Interface mutations in a minibinder against a Brevundimonas DUF6883 protein

The binder covered a stretch of β-sheet on a DUF6883 domain-containing protein from Brevundimonas, together with the helices and loops beside it. This surface combined positively charged arginines, small polar threonines and exposed aromatic rings. The 78-residue minibinder lay against it with its first and fourth helices. All structures and outcomes here came from computed predictions of the interface, not from affinity measurements.

Target sequence: MKLPGGDQAIIPPGKLELYCLNPVHGRGGDKARVFASALGVTLANAAVLRSALQRGATGENARLLGSDQFGDHYRIDFVLNHAGRSRMVRSGWTIRQPDGPPYLTTAFVLPFDHG

Starting binder sequence: SMAELFDLFDRIDMRINHDPTEEVHRESVAALAALLRENGSEEGARRVREIFAKYGVKRYIQFLNGLLALLYEIDAQQ

Here is the predicted structure of the unmutated complex.
Amino acid sequence: MKLPGGDQAIIPPGKLELYCLNPVHGRGGDKARVFASALGVTLANAAVLRSALQRGATGENARLLGSDQFGDHYRIDFVLNHAGRSRMVRSGWTIRQPDGPPYLTTAFVLPFDHG
Amino acid sequence: SMAELFDLFDRIDMRINHDPTEEVHRESVAALAALLRENGSEEGARRVREIFAKYGVKRYIQFLNGLLALLYEIDAQQ
């Protein structure tokens, strides 16, 4: 299905730099380490991931995981191609209120392909 | 399977990012440890509890990254 409002999707300030691609986050920033080793994506080229997430948000691979007091929660798995490498990236999005834009919650590399 | 483990992790990550209470942490630890045992990883189940003991509720971002790191390690052992 399509992510509702996906063409207006928002990646909160610092979400990529402080969470998804932060190499010192936790014990060596394992999320960031896998982005770097699997895809060559780092803080230095964070725009690659930002553009890919925005593009993935406009696709048709969204899955509603559920709804709660914080909104509707969606998953989008998409292929990211970079530097001659290809990996499935799992992204999480939340629509906090009716007709509001989806906000990125997380993104990380899956070590396997899912259809 | 690893697909089931990463599915559960994504649900835990999303829930804790929005509601990082001790109750949600404990429920998450219990669920992931149980699924790891069902998938033959008693060591993984033990490490989930250790990761929670280390970071707790206050450092929930480090907790989540620790869980993901554990799943990457288990997957690499396949």

Each variant was made from the current lead, initially the starting design, and compared with it. All mutations were in the binder.

Asp13Met/Asn17His/Ala69Gly was predicted to destabilize the complex severely. Asp13 had formed hydrogen bonds with target Tyr19 and Thr106, while Asn17 rested on target Thr105 and Ala69 on target Asp30. Methionine cannot match a carboxylate as a partner for hydroxyl groups, which may have contributed, but the variant had no reliable binding geometry and the mutations were not separated.

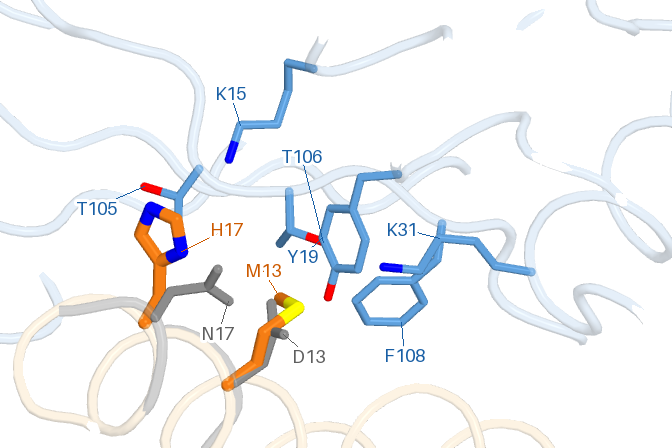
Asp13Met and Asn17His overlaid on the lead's pose, with old side chains gray, new ones orange and target residues, including Tyr19, Thr105 and Thr106, blue. Dashes in these pictures mark polar contacts in a single prediction; some don't hold up in repeat predictions, and the text doesn't count them.

Asp7Leu/Asp10Ser/Asp19Thr ranked far worse than the current lead. Asp7 and Asp10 had both made salt bridges to target Arg75, and Asp19, in a binder loop, had touched target Phe70. The new contacts could not be modelled with confidence. Removing both carboxylates plausibly left Arg75 without a countercharge.

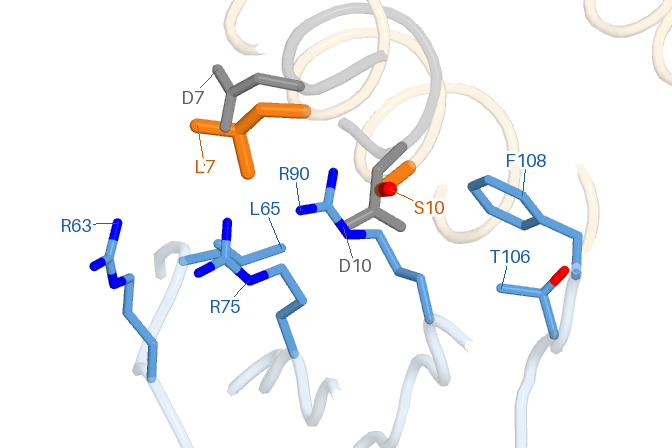
Asp10Ser and Asp7Leu near target Arg63, Leu65, Arg75 and Arg90.

For Met14Ala/Ile61Val/Ala69Arg, predicted affinity was much lower. Met14 on helix 1 had lain against target Leu65 and His73, and Ile61 on helix 4 against target Tyr19 and His25. Shortening both probably sacrificed packing, and arginine may have been too large for position 69 despite the acidic target Asp30 nearby. No dependable pose was available to distinguish these effects.

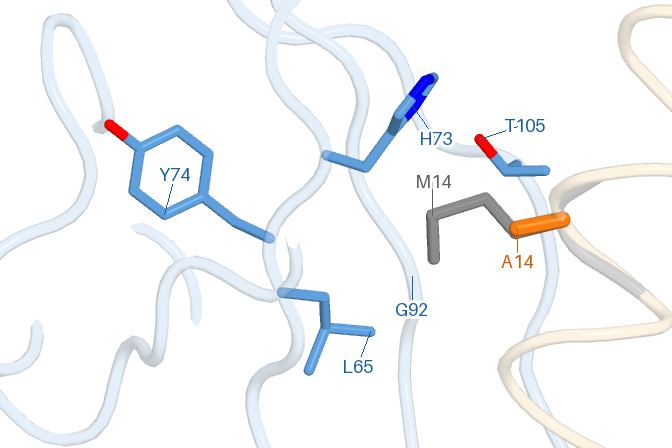
Met14Ala superimposed on the lead's pose, with target Leu65, His73, Gly92 and Thr105.

Asp7Glu was predicted to weaken binding greatly. The mutation kept the negative charge that had paired with target Arg75 but lengthened the side chain by a methylene group. The binder's placement became uncertain, suggesting that in this sequence the position of the carboxylate mattered as well as its charge.

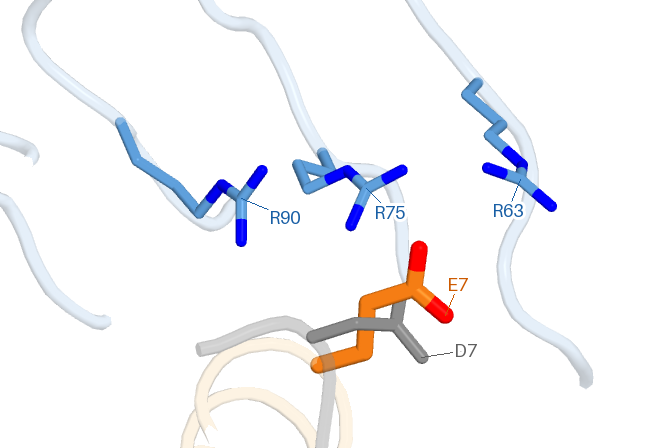
Asp7Glu beside target Arg63, Arg75 and Arg90.

Phe6Leu/Asp7Asn/Ile61Leu was predicted to diminish binding sharply. Phe6 had nestled among target Phe108, Leu110, Pro111 and Phe112, where leucine would offer less surface. Asparagine removed the charge facing target Arg75, and Leu61 altered the branching next to target Tyr19 and His25. Without a trustworthy model of the complex, any of these remained a possible cause.

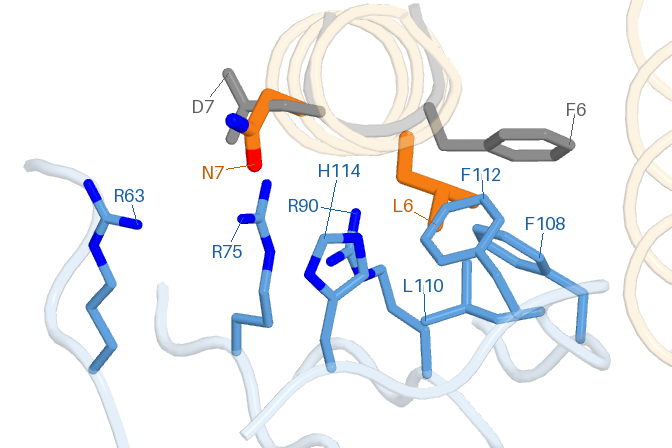
Phe6Leu and Asp7Asn laid onto the lead's pose, with target Arg75, Arg90, Phe108, Leu110 and Phe112.

Lys54Leu ranked far worse. Lys54 sat on helix 3 and had no persistent contact with the target, and the leucine variant could not be placed reliably. The contacts did not explain this result.

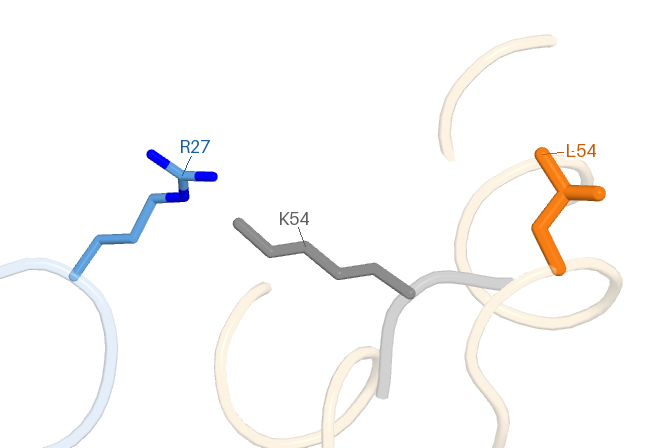
Lys54Leu overlaid on the lead's pose, with target Arg27.

With Phe9Leu/Lys54Tyr/Asn65Leu, predicted affinity was far lower. Phe9 on helix 1 had met target Phe108, and Asn65 on helix 4 had met target His25. Losing an aromatic pairing or a polar amide could have been costly, although position 54 changed too and the bound arrangement was unresolved.

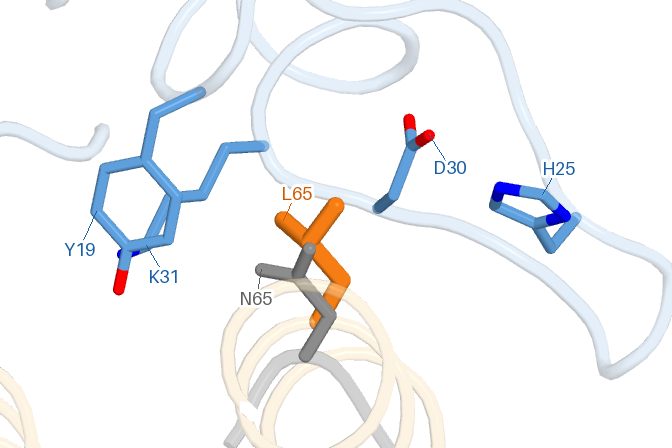
Asn65Leu among target Tyr19, His25, Asp30 and Lys31.

Phe6Trp/Leu64His/Tyr72Trp was predicted to destabilize the complex substantially. On helix 4, Leu64 had only grazed target Tyr19, whereas Tyr72 had contacted target Val34 and hydrogen-bonded to the backbone of target Val109. No convincing pose emerged. Tryptophan may have been too bulky for the site of Phe6 or Tyr72, and it lacks the tyrosine hydroxyl.

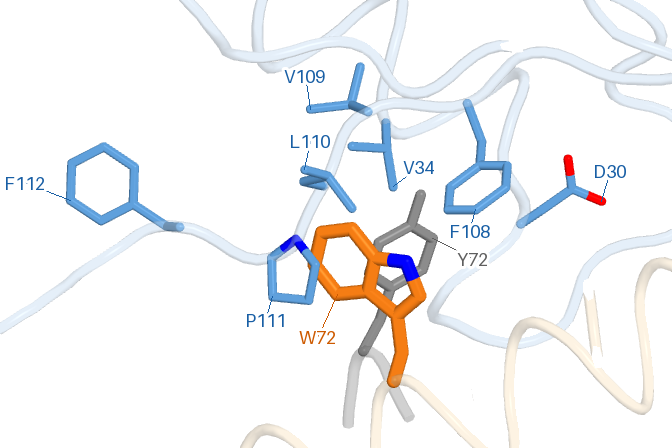
Tyr72Trp with target Val34, Phe108, Val109 and Pro111.

His18Tyr/Ile61Tyr/Leu64Phe ranked worse. His18, at the end of helix 1, had fitted against target Phe70, His73 and Thr94, with a hydrogen bond to the threonine. Each mutation introduced a larger, aromatic side chain, so crowding was a reasonable explanation, though the modelled complex was too uncertain to show it.

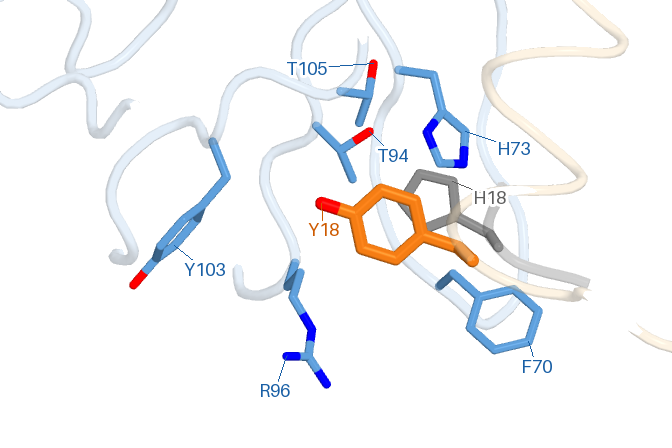
His18Tyr next to target Phe70, His73 and Thr94.

His18Thr was predicted to weaken binding. Threonine still touched target Phe70 and His73 but lost both the packing and the hydrogen bond with target Thr94. Elsewhere, binder Tyr72 gained contact with target Gly29, and binder Phe6 lost contact with target Phe108. Histidine appeared to supply a polar group at a distance that the shorter threonine could not span.

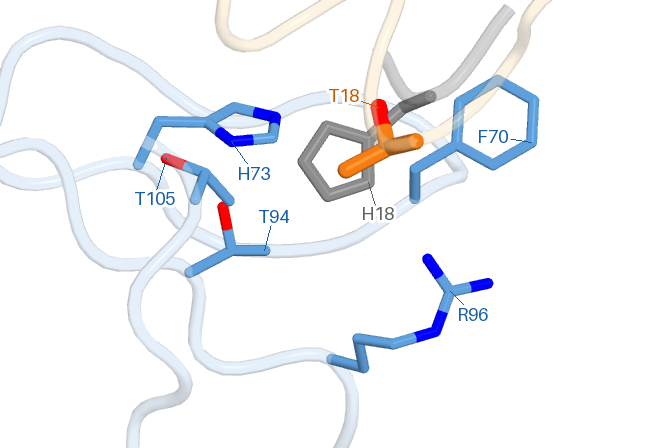
His18Thr with target Phe70, His73, Thr94 and Thr105.

Arg11Pro was predicted to diminish binding drastically. Arg11 had been close to target Arg63 and Arg75, so replacing it removed a potential repulsion. Proline, however, lacks the backbone NH needed within a helix and probably distorted helix 1. The variant had no well-defined position on the target.

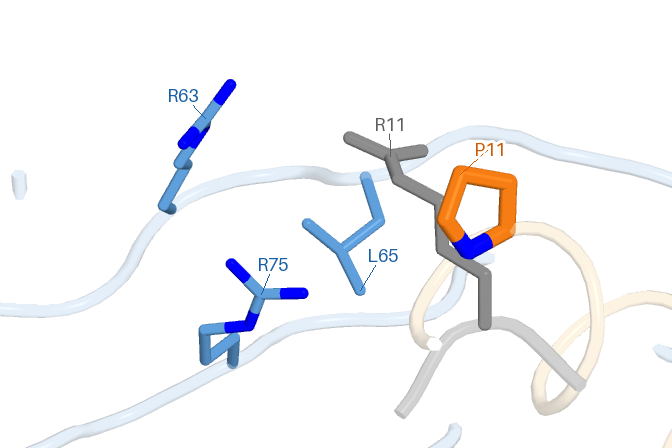
Arg11Pro superimposed on the lead's pose, near target Arg63, Leu65 and Arg75.

Predicted affinity was much lower for Asn17Tyr. The compact amide of Asn17 had sat against target Thr105, and a phenol ring may not have fitted between helix and sheet. The tyrosine's own contacts could not be established.

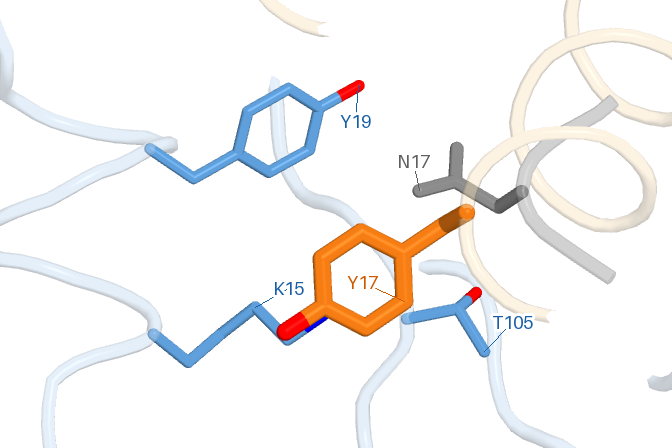
Asn17Tyr beside target Lys15, Tyr19 and Thr105.

Phe6Leu on its own ranked far worse. Phe6 had made a backbone hydrogen bond to target Arg90, which leucine could in principle retain. The likelier loss was therefore the ring's broad contact with target Phe108, Leu110, Pro111 and Phe112, although no reliable pose confirmed this.

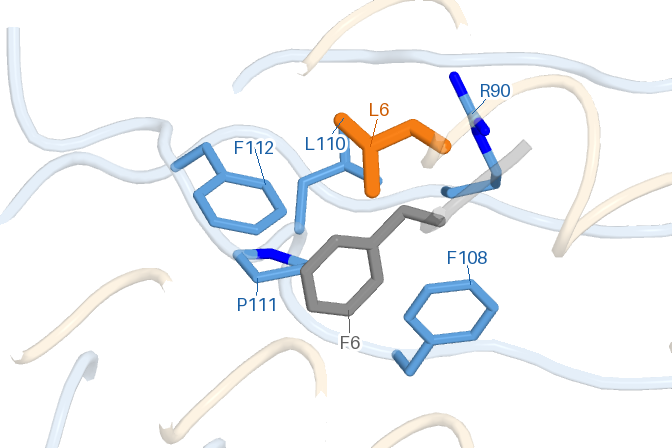
Phe6Leu among target Arg90, Phe108, Leu110, Pro111 and Phe112.

Asp75Tyr was predicted to strengthen binding and became the current lead. Near the end of helix 4, Asp75 had touched target Pro111, while tyrosine reached both Pro111 and Phe112. An aromatic ring probably suited this nonpolar stretch of loop better than a carboxylate did. Contacts also shifted along helix 1: Asp7 gained a salt bridge to target Arg90, Met14 reached target Thr105, and Asn17 hydrogen-bonded to target Tyr19, while Phe6 lost contact with target Phe108.

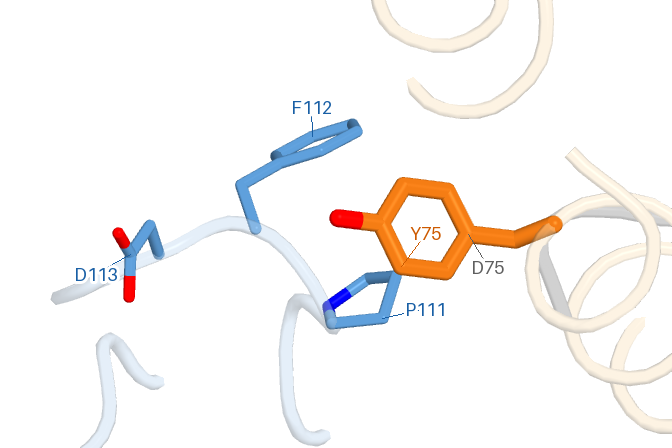
Asp75Tyr with target Pro111, Phe112 and Asp113.

Asp7Glu, now in the lead carrying Tyr75, was predicted to destabilize the complex markedly. Aspartate had formed salt bridges with target Arg75 and Arg90, but glutamate only skimmed these residues and target Arg63. Binder Tyr75 gained a hydrogen bond to the backbone of target Pro111, which apparently did not offset the lost ion pairs.

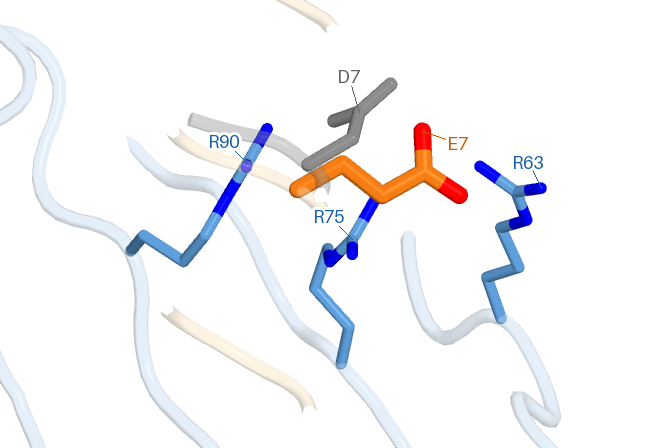
Asp7Glu in the design carrying Tyr75, with target Arg63, Arg75 and Arg90.

Ala69Leu ranked far worse than the current lead. The alanine methyl group had lain against target Gly29, where helix 4 approached a target loop. Leucine may have obstructed that close approach, but the variant could not be positioned with any certainty.

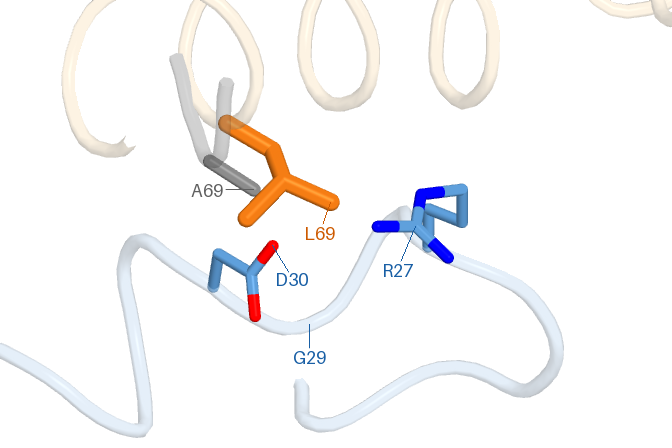
Ala69Leu beside target Arg27, Gly29 and Asp30.

Ala3Ser/Asp7Glu/Asp10Leu was predicted to boost binding greatly and became the current lead. Position 3 stayed peripheral: alanine had brushed target Phe112, and serine brushed target Arg90 as well. Glu7 preserved the salt bridges to target Arg75 and Arg90. Leu10 gave up the salt bridge from Asp10 to Arg75 but remained against both arginines and additionally reached target Leu65 and Phe108. Elsewhere, binder Tyr72 gained contact with target Gly29, binder Arg11 no longer lay near target Arg75, and binder His18 lost its packing against target Thr105.

Leucine plausibly suited a site lined by nonpolar residues and the aliphatic stems of the arginines, while Glu7 satisfied their charged tips. Asp7Glu alone had twice ranked far worse, so its effect evidently depended on the accompanying changes. Neither Ala3Ser nor Asp10Leu was tested alone, and the gain could be assigned only to the combination.

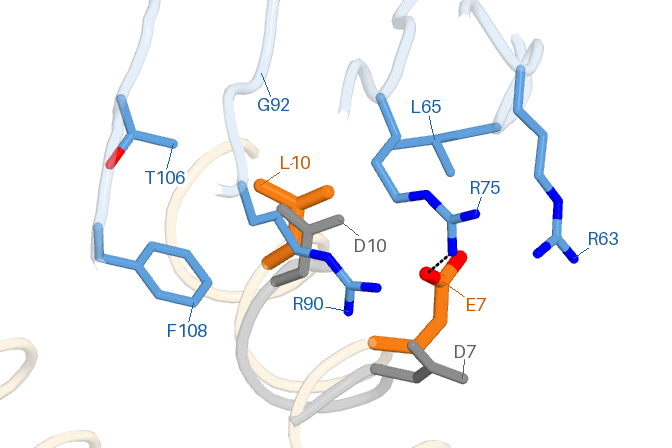
Asp10Leu and Asp7Glu with target Leu65, Arg75, Arg90 and Phe108.

The best design overall carried Ala3Ser/Asp7Glu/Asp10Leu/Asp75Tyr. It ranked far better than the starting design, and its interface was predicted with confidence.

Final binder sequence: SMSELFELFLRIDMRINHDPTEEVHRESVAALAALLRENGSEEGARRVREIFAKYGVKRYIQFLNGLLALLYEIYAQQ

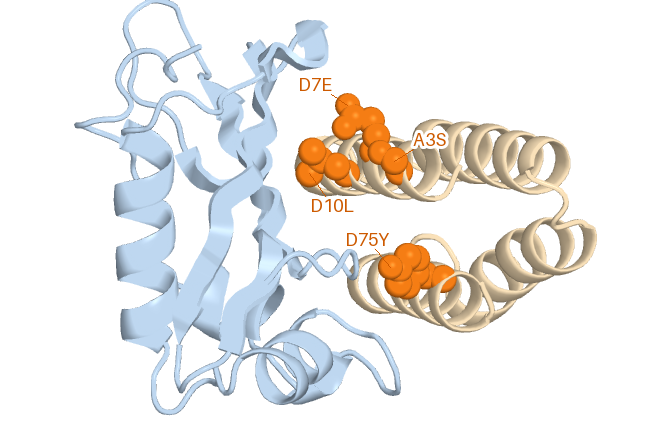
The whole final complex, with the target pale blue, the binder pale orange and the side chains changed by Ala3Ser/Asp7Glu/Asp10Leu/Asp75Tyr as orange spheres.

Taken together, the predictions favored aromatic side chains over the target segment from Phe108 to Phe112, supplied by binder Phe6, Phe9, Tyr72 and Tyr75. They also favored an acid at binder position 7 able to pair with target Arg75 and Arg90. Aspartate served alongside Asp10, whereas glutamate was favored only together with Ser3 and Leu10. Further along helix 1, the best design placed nonpolar Met14 on the sheet and used polar side chains for hydrogen bonds: Asp13 to target Tyr19 and Thr106, Asn17 to target Tyr19, and His18 to target Thr94 and Thr105. Asp13 also paired with target Lys31. On helix 4, it kept aliphatic Ile61 against target Tyr19 and His25, Leu68 against target Lys31 and Phe108, and the small Ala69 against target Gly29. Support for Phe9, Asp13, Met14, Ile61 and Tyr72 was less direct because they were changed only in combinations, and Leu68 was never varied.

The predictions disfavored trading the ring at binder position 6 for leucine, lengthening the acid at 7 by itself, shortening His18 to threonine, adding bulk at 17 or 69, and putting proline into helix 1 at 11. They also favored keeping Lys54, for reasons the interface did not reveal.